Interviewer: Let's open on the starting design, an antibody Fv against flagellin N-methylase, a bacterial protein. The sequence shown may be one domain of it.
Target: MMLKSGFDFGFDPGACADCGGRCCRGDSGYIWVNQREIQSIIRFLGANPIDFMEACIRRVDNRLSIGERQVGTGFQCVFLEMTPKARCRIYPVRPMQCRTFPFWDRYRNRPPKDECSGIREPA
Starting design, heavy chain then light chain: VH: EVQLVESGGGLVQPGGSLRLSCAASGFTLRFVYIHWVRQAPGKGLEWVAVISLFTGKTAYADSVKGRFTISADTSKNTAYLQMNSLRAEDTAVYYCARSLLNRNYALDYWGQGTLVTVSS VL: DIQMTQSPSSLSASVGDRVTITCRASQDISSGLAWYQQKPGKAPKLLIYSASSLQSGVPSRFSGSGSGTDFTLTISSLQPEDFATYYCQQDDDILVTFGQGTKVEIK

Here is the predicted structure of the unmutated complex.
Amino acid sequence: MMLKSGFDFGFDPGACADCGGRCCRGDSGYIWVNQREIQSIIRFLGANPIDFMEACIRRVDNRLSIGERQVGTGFQCVFLEMTPKARCRIYPVRPMQCRTFPFWDRYRNRPPKDECSGIREPA
Amino acid sequence: EVQLVESGGGLVQPGGSLRLSCAASGFTLRFVYIHWVRQAPGKGLEWVAVISLFTGKTAYADSVKGRFTISADTSKNTAYLQMNSLRAEDTAVYYCARSLLNRNYALDYWGQGTLVTVSS
Amino acid sequence: DIQMTQSPSSLSASVGDRVTITCRASQDISSGLAWYQQKPGKAPKLLIYSASSLQSGVPSRFSGSGSGTDFTLTISSLQPEDFATYYCQQDDDILVTFGQGTKVEIK
Repeated sequence: MMLKSGFDFGFDPGACADCGGRCCRGDSGYIWVNQREIQSIIRFLGANPIDFMEACIRRVDNRLSIGERQVGTGFQCVFLEMTPKARCRIYPVRPMQCRTFPFWDRYRNRPPKDECSGIREPA
Repeated sequence: EVQLVESGGGLVQPGGSLRLSCAASGFTLRFVYIHWVRQAPGKGLEWVAVISLFTGKTAYADSVKGRFTISADTSKNTAYLQMNSLRAEDTAVYYCARSLLNRNYALDYWGQGTLVTVSS
Repeated sequence: DIQMTQSPSSLSASVGDRVTITCRASQDISSGLAWYQQKPGKAPKLLIYSASSLQSGVPSRFSGSGSGTDFTLTISSLQPEDFATYYCQQDDDILVTFGQGTKVEIK
């Protein structure tokens, strides 16, 4: 179980194996990426950079986000694969925002239980 | 430059089969959906099928389900529509078109179409 | 399936007119709507995606608006080259559907 100072909960990363990708779907949102993170993802996928940028990245004002697509009334990250089992296709190189979840400042006293099945009570 | 070129259309008898091809150039299929959309003479647009080249997932219009199969060969950068048990109402110009993963199913590039005529 | 209903089915207008075409979805599709222009003998051309985003290379006289179930394509000043049939398309569901089309004729 992972703990972080200033948070009133712990996190079990083992729960991600059966999670169903909850942090990667739901309401529309942004997964902010910088150029170094983009290059790491491109290298990991062995992707053509032009095709990758056009299909997988969206520009929001002067920032870049990983793209999403609408599925019913919700949204999914373009890298969420639901079959045969939910997984992030870029998990080893996922952006810092995804790596630090669920230990974000807004959750210090409000654990994101709806978005993360790995939330645990500290001992 | 992004292009889609359909081929394989022609005259076929009811109950026959045809295989349409959609050759892509200027982009690779990895991060796109490829769709087939048809238009009967003097009629509107009718969506037929889609394949995700990222996940392999497919979907079909009810009017063609069980008779048509969409597929792709990434090594040839080409998508296909296998049409079996053809009927007169399948007569149409068949377009292939693409949509990007991050743009849902909006069809940003279309081929010029290939005519399929199903007639005795 | 999501049903898409366009209105009107046809219209006549003069060069310079403001033209409005509407599209209604049978259920809430949020902003998952695209607009296409098709000229006789040609493939359709994407004009608007995500209800209001203008596709690259499309003239700024075209604009889209709406969300939920009611959507509008507007041509602010009709040009002679805008004679065409226009289609809306829901792109919210993988089972894509089109409206029946609106034919725009130049007076």
How does it sit?

Designer: Every binding verdict here is a prediction resting on a scored model of the interface, and the structures are computed too; nothing is measured. Residues are numbered sequentially along each chain, not by an antibody scheme.

The heavy chain does most of the work. In CDR-H1, F31 packs against the target's L45, A47, D51, F52, A55 and C56, T28 hydrogen-bonds to D51, and R30 reaches the backbone of L45. In CDR-H2, F54 packs on the target's F79 and R89. In CDR-H3, R98 forms a salt bridge with E54, L100 packs on E54 and A55, L101 packs on V78, N102 hydrogen-bonds along the backbone from E54 to I57, and N104 meets R69 and Q70. The light chain adds D92, in CDR-L3, which hydrogen-bonds to Q70. One oddity is heavy-chain D108, a negative charge close to the target's E54, also negative.

Interviewer: The first trial pairs two heavy-chain swaps, F31L and L101V. Are they worth it for the binder?

Designer: F31 fills the pocket between L45 and C56, and L101 covers V78. Probably not worth it: binding is predicted to fall, by a large margin, so the starting design stays the reference. The model gives no trustworthy placement for the variant, so there are no new contacts to read. Both swaps shrink a greasy side chain, which may leave contacts unfilled, but the pair can't say which one matters more.

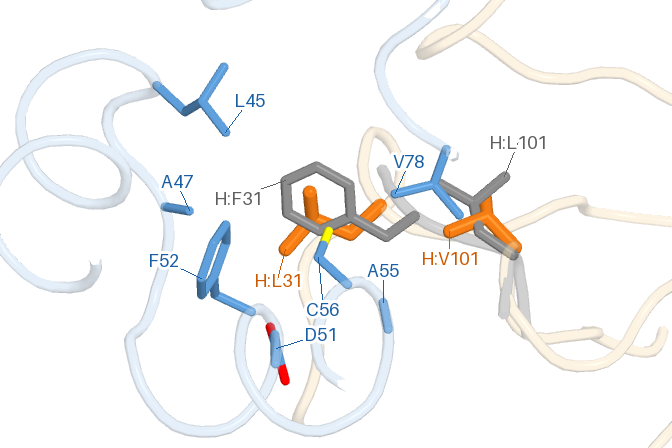
Close-up of heavy-chain F31L and L101V, with the old side chains gray, the new ones orange and the target's residues, including L45, F52, C56 and V78, blue. Each close-up shows one of several predicted models, with close polar atoms joined by dashes; the description keeps to bonds found in a majority of the models.

Interviewer: I need a binder at least as good as the reference. Does the variant with heavy-chain T28R and N102L clear that bar?

Designer: T28, in CDR-H1, hydrogen-bonds to the target's D51 through both its side chain and its backbone. N102, in CDR-H3, uses its side chain to bond to the backbone of E54, A55 and I57, and pairs backbone to backbone with A55. The prediction is no, it falls far short. The reference is unchanged, and again no reliable pose emerges. Leucine can't make hydrogen bonds with its side chain, so losing those of N102 is a plausible cause, though T28R came along and its share is unknown.

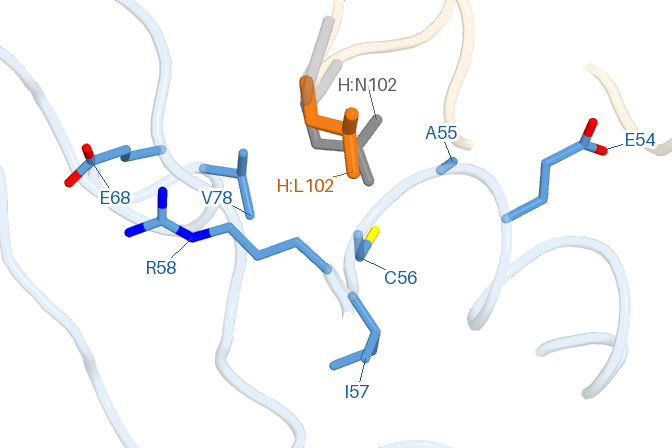
Close-up of heavy-chain N102L near the target's E54, A55, C56 and I57.

Interviewer: Label the heavy-chain F31I variant as gain, loss or neutral with respect to binding.

Designer: This swap stands alone, at the CDR-H1 residue that packs on the target from L45 to C56. Predicted label: loss, and a large one. The reference holds. The new isoleucine can't be placed with confidence. It is greasy but smaller than phenylalanine and has no ring, so the likely inference is that this pocket needs the aromatic side chain's size and flat surface.

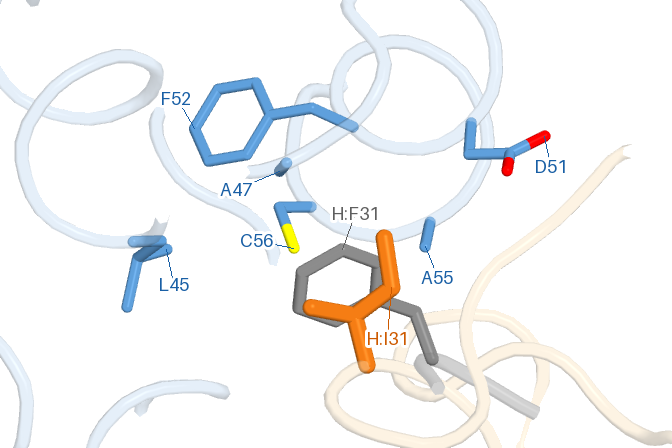
Close-up of heavy-chain F31I near the target's L45, A47, F52, A55 and C56.

Interviewer: Is the heavy-chain L101T variant expected to keep, gain or lose binding to the target?

Designer: L101 sits in CDR-H3 and packs on the target's V78. The variant is likely to lose binding, and the predicted drop is large, so the reference stays. No dependable pose is available for the threonine. It is smaller and more polar than leucine, a poorer match for a greasy neighbour like V78, which may be the reason.

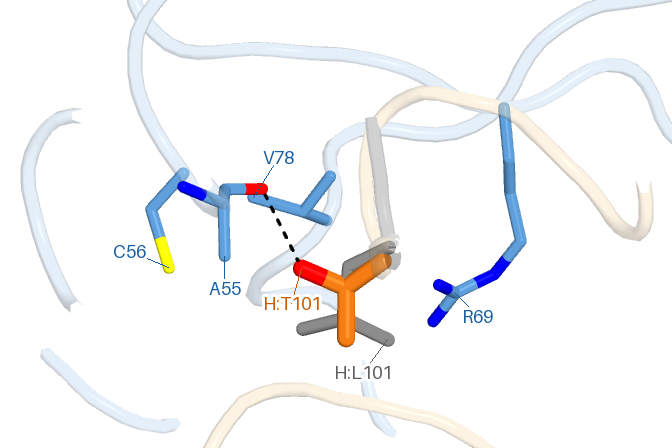
Close-up of heavy-chain L101T near the target's A55, C56, R69 and V78.

Interviewer: Next door is heavy-chain L100H. What is its consequence for target engagement?

Designer: L100 packs on the target's E54 and A55. Probably much weaker engagement, by the prediction, and the reference is kept. The model doesn't settle on a pose for the histidine. Histidine is more polar than leucine, so it probably gives up some of the greasy contact with A55.

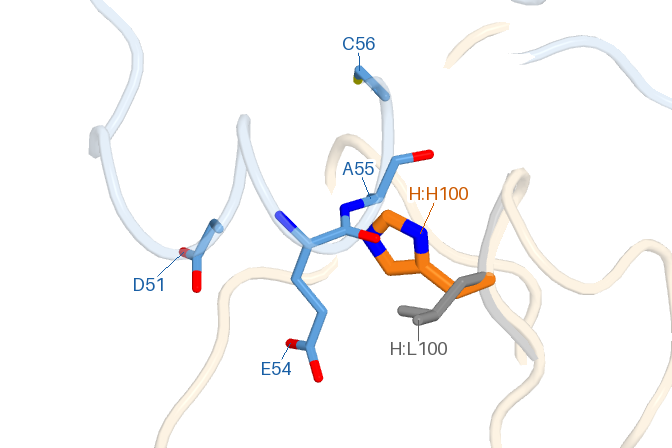
Close-up of heavy-chain L100H, with the variant laid onto the earlier design's pose, near the target's D51, E54, A55 and C56.

Interviewer: Back to position 101, this time going larger with heavy-chain L101F. Would that compromise the hold of the binder on the target?

Designer: The leucine's one listed contact is its packing on V78. Yes, the swap likely compromises the hold; the predicted loss is plain, though not as drastic as with threonine. The reference stands. Here the pose is readable, and the phenylalanine still packs on V78. That contact therefore doesn't explain the loss; the ring may simply be too bulky for its surroundings.

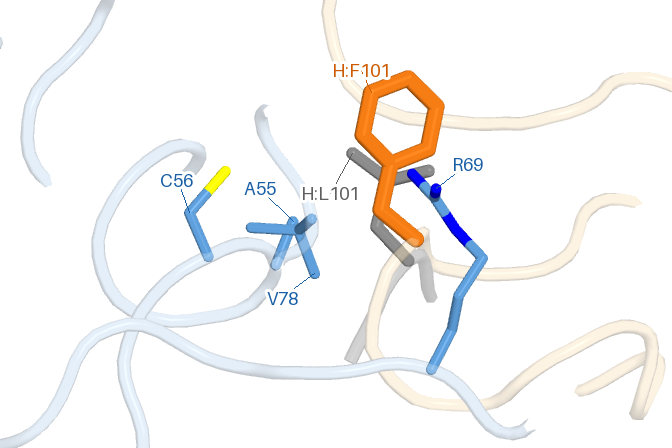
Close-up of heavy-chain L101F near the target's A55, C56, R69 and V78.

Interviewer: Now the light chain. Is D92N worth it for the binder?

Designer: D92, in CDR-L3, hydrogen-bonds to the target's Q70 and packs on it. Probably yes: a gain in binding is predicted, and light-chain N92 enters the reference. The asparagine turns to G72 instead, packing there and hydrogen-bonding to its backbone. One polar contact replaces another, so the contacts alone don't really account for the gain.

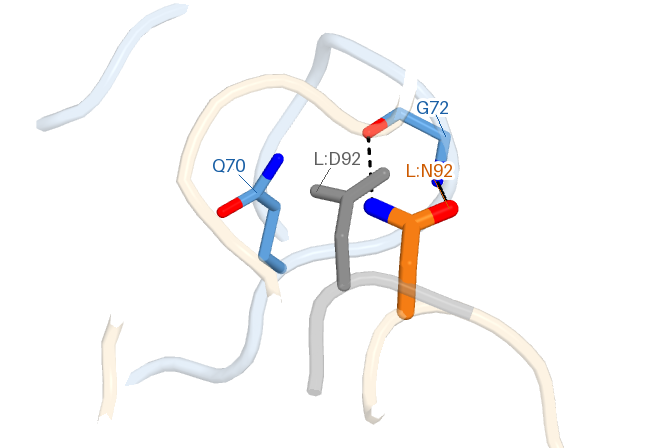
Close-up of light-chain D92N near the target's Q70 and G72.

Interviewer: I need a binder at least as good as that reference. Does heavy-chain N102Q clear the bar?

Designer: N102 holds the backbone of the target's E54, A55 and I57. By the prediction, yes, and it surpasses the reference, so heavy-chain Q102 is carried forward. The glutamine still hydrogen-bonds to the backbone of E54 and I57, keeps the backbone pairing with A55, and now packs on C56 and G67 as well as A55. Glutamine has the same amide group on a longer side chain, which probably lets it keep the polar contacts while covering more surface.

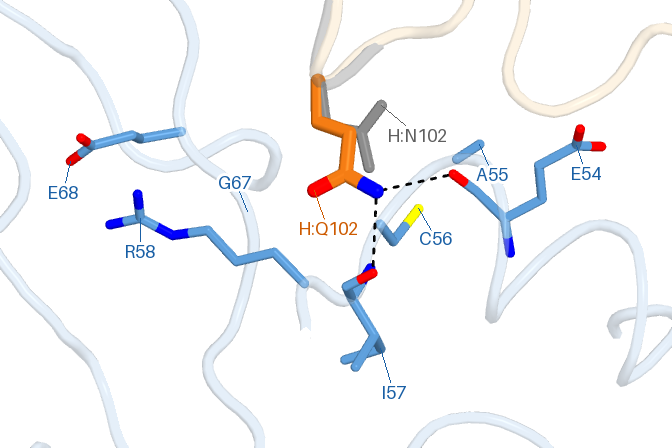
Close-up of heavy-chain N102Q near the target's E54, A55, C56, I57 and G67.

Interviewer: Take heavy-chain S52D together with light-chain I94L. Gain, loss or neutral?

Designer: Neither S52, in CDR-H2, nor I94, in CDR-L3, has a steady contact with the target. Predicted label: gain. Both swaps join the reference. D52 forms a salt bridge with the target's R69, while L94 still touches nothing steadily. Opposite charges meeting at R69 are the likeliest reason, but the two swaps were never separated. There is a cost as well: heavy-chain N104 and Y105 lose their hydrogen bonds to R69.

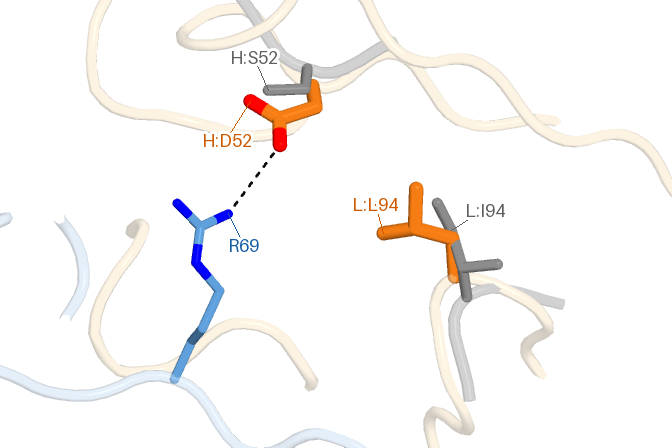
Close-up of heavy-chain S52D and light-chain I94L, with the target's R69.

Interviewer: Are heavy-chain K57N and Q102M, made together, expected to keep, gain or lose binding?

Designer: K57, in CDR-H2, has no steady contact, whereas Q102 hydrogen-bonds to the backbone of E54 and I57 and packs on A55, C56 and G67. The pair is likely to lose binding, a plain predicted drop, and the reference stays. N57 only grazes T83. M102 keeps the backbone pairing with A55 and packs widely, but its side chain makes no hydrogen bonds. That loss of polar contact is the probable reason, with the caveat that K57N came too.

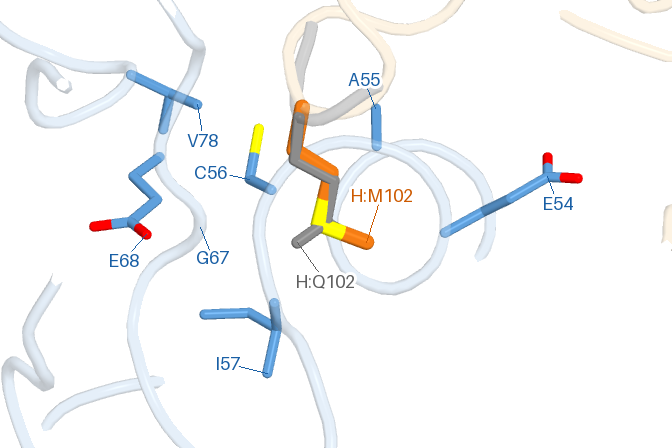
Close-up of heavy-chain Q102M near the target's E54, A55, C56, I57 and G67.

Interviewer: What would heavy-chain F54G do to target engagement?

Designer: F54, in CDR-H2, packs on the target's F79 and R89, and its backbone hydrogen-bonds to R89. Probably much weaker engagement is the prediction, so the reference is kept. G54 makes only slight contact with R89 and none with F79. Glycine has no side chain to pack with, which likely explains most of the fall.

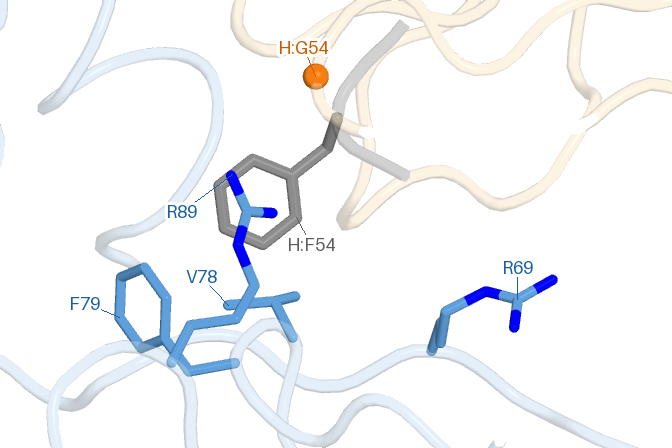
Close-up of heavy-chain F54G near the target's V78, F79 and R89.

Interviewer: Would light-chain N92D, which restores the original aspartate, compromise the hold?

Designer: In the current reference, N92 makes only a glancing contact with G72. That's unlikely to compromise it; the hold is predicted to stay about the same, and the reference keeps N92. D92 brushes G72 just as lightly. With so little contact either way, the choice probably matters less in this context than it did in the earlier one.

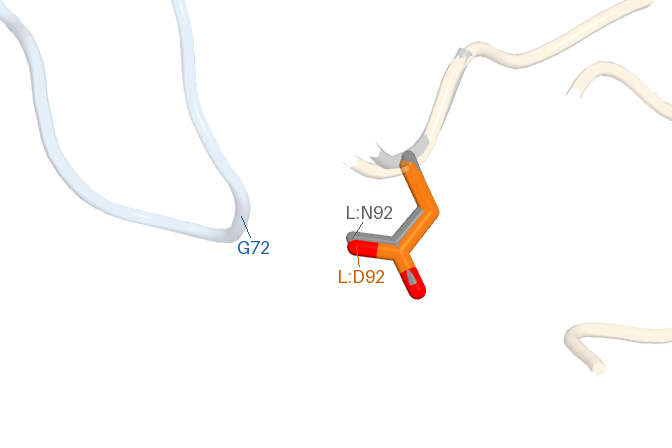
Close-up of light-chain N92D near the target's G72.

Interviewer: Heavy-chain L101F again, now on the newer reference. Worth it?

Designer: L101 still packs on V78. Probably not; binding is predicted to fall, again plainly, and the reference stays. F101 keeps the V78 contact, but nearby contacts shift: F54 loses its backbone hydrogen bond to R89, and F31 its packing on A55. The added bulk may be disturbing its neighbours.

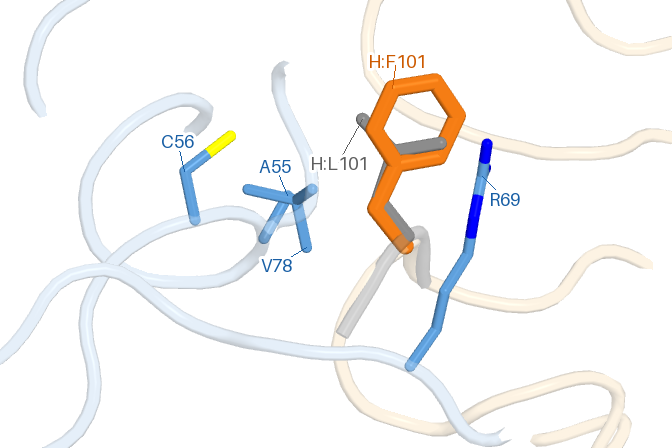
Close-up of heavy-chain L101F, on the newer reference, near the target's A55, C56, R69 and V78.

Interviewer: Does light-chain S30D match or beat the reference?

Designer: S30, in CDR-L1, packs on the target's T73. The prediction is that it matches the reference, without a clear advantage, so S30 stays. D30 packs on T73 as well. The new charge finds no listed partner, which fits the lack of change.

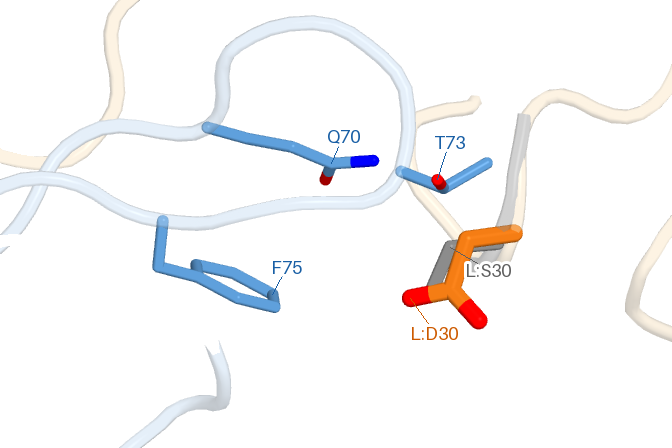
Close-up of light-chain S30D near the target's Q70, T73 and F75.

Interviewer: And heavy-chain F54W: gain, loss or neutral?

Designer: F54 covers F79 and R89. Predicted label: neutral, so the reference keeps F54. W54 holds those contacts, adds packing on L45 and hydrogen-bonds to the backbone of V78, while light-chain D93 loses its packing on V71. The extra contacts don't translate into a predicted gain, and the model doesn't show clearly why. Both side chains are large and aromatic, which may be what counts.

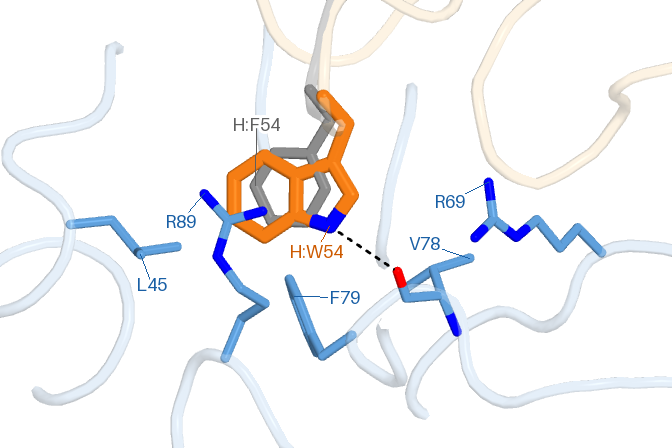
Close-up of heavy-chain F54W near the target's L45, V78, F79 and R89.

Interviewer: That was the last trial. Which design stands as the best?

Designer: The one with heavy-chain S52D and N102Q and light-chain D92N and I94L. It is predicted to bind far better than the starting design.
Final design, heavy chain then light chain: VH: EVQLVESGGGLVQPGGSLRLSCAASGFTLRFVYIHWVRQAPGKGLEWVAVIDLFTGKTAYADSVKGRFTISADTSKNTAYLQMNSLRAEDTAVYYCARSLLQRNYALDYWGQGTLVTVSS VL: DIQMTQSPSSLSASVGDRVTITCRASQDISSGLAWYQQKPGKAPKLLIYSASSLQSGVPSRFSGSGSGTDFTLTISSLQPEDFATYYCQQDNDLLVTFGQGTKVEIK

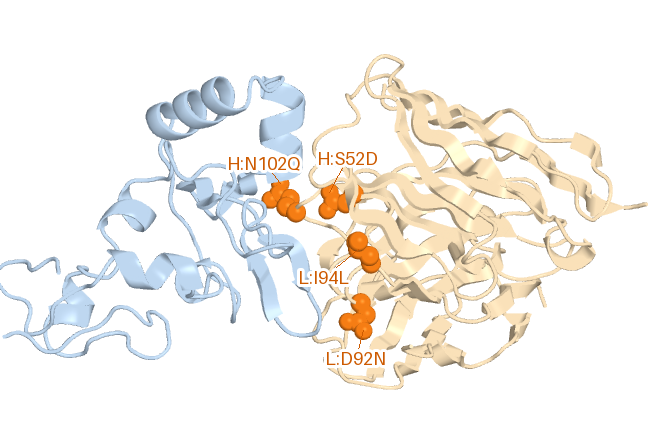
The whole final complex, with the target pale blue, the binder pale orange and the side chains that differ from the start shown as orange spheres.

Interviewer: So what does this target want from a binder?

Designer: The predictions favor a heavy chain that fills greasy pockets and satisfies exposed polar groups. At position 31, keep phenylalanine against L45, F52 and C56; isoleucine alone is predicted to cost a lot, and leucine fares badly in a pair. At 54, keep a large aromatic over F79 and R89: tryptophan does as well as phenylalanine, while glycine is a heavy loss. At 101, leucine suits V78; threonine is much worse, phenylalanine is worse twice, and valine fails alongside F31L. At 100, leucine is favored over histidine.

Position 102 favors a side chain that both hydrogen-bonds to the target's backbone and packs, with glutamine ahead of asparagine. Leucine and methionine do worse, though each was tried with another swap. At 52, an aspartate facing R69 looks favorable, with I94L's share unresolved. T28 and its bonds to D51 are best left alone, although T28R was only tried in a pair. R98 pairs well with E54 but was never varied, and neither was D108, whose charge sits awkwardly near that same E54.

The light chain looks more forgiving. S30 tolerates aspartate, and the preference at 92 depends on the rest of the design. What to avoid, by these predictions, is trimming the greasy side chains at the core of the interface, or trading the amide at 102 for a purely greasy group.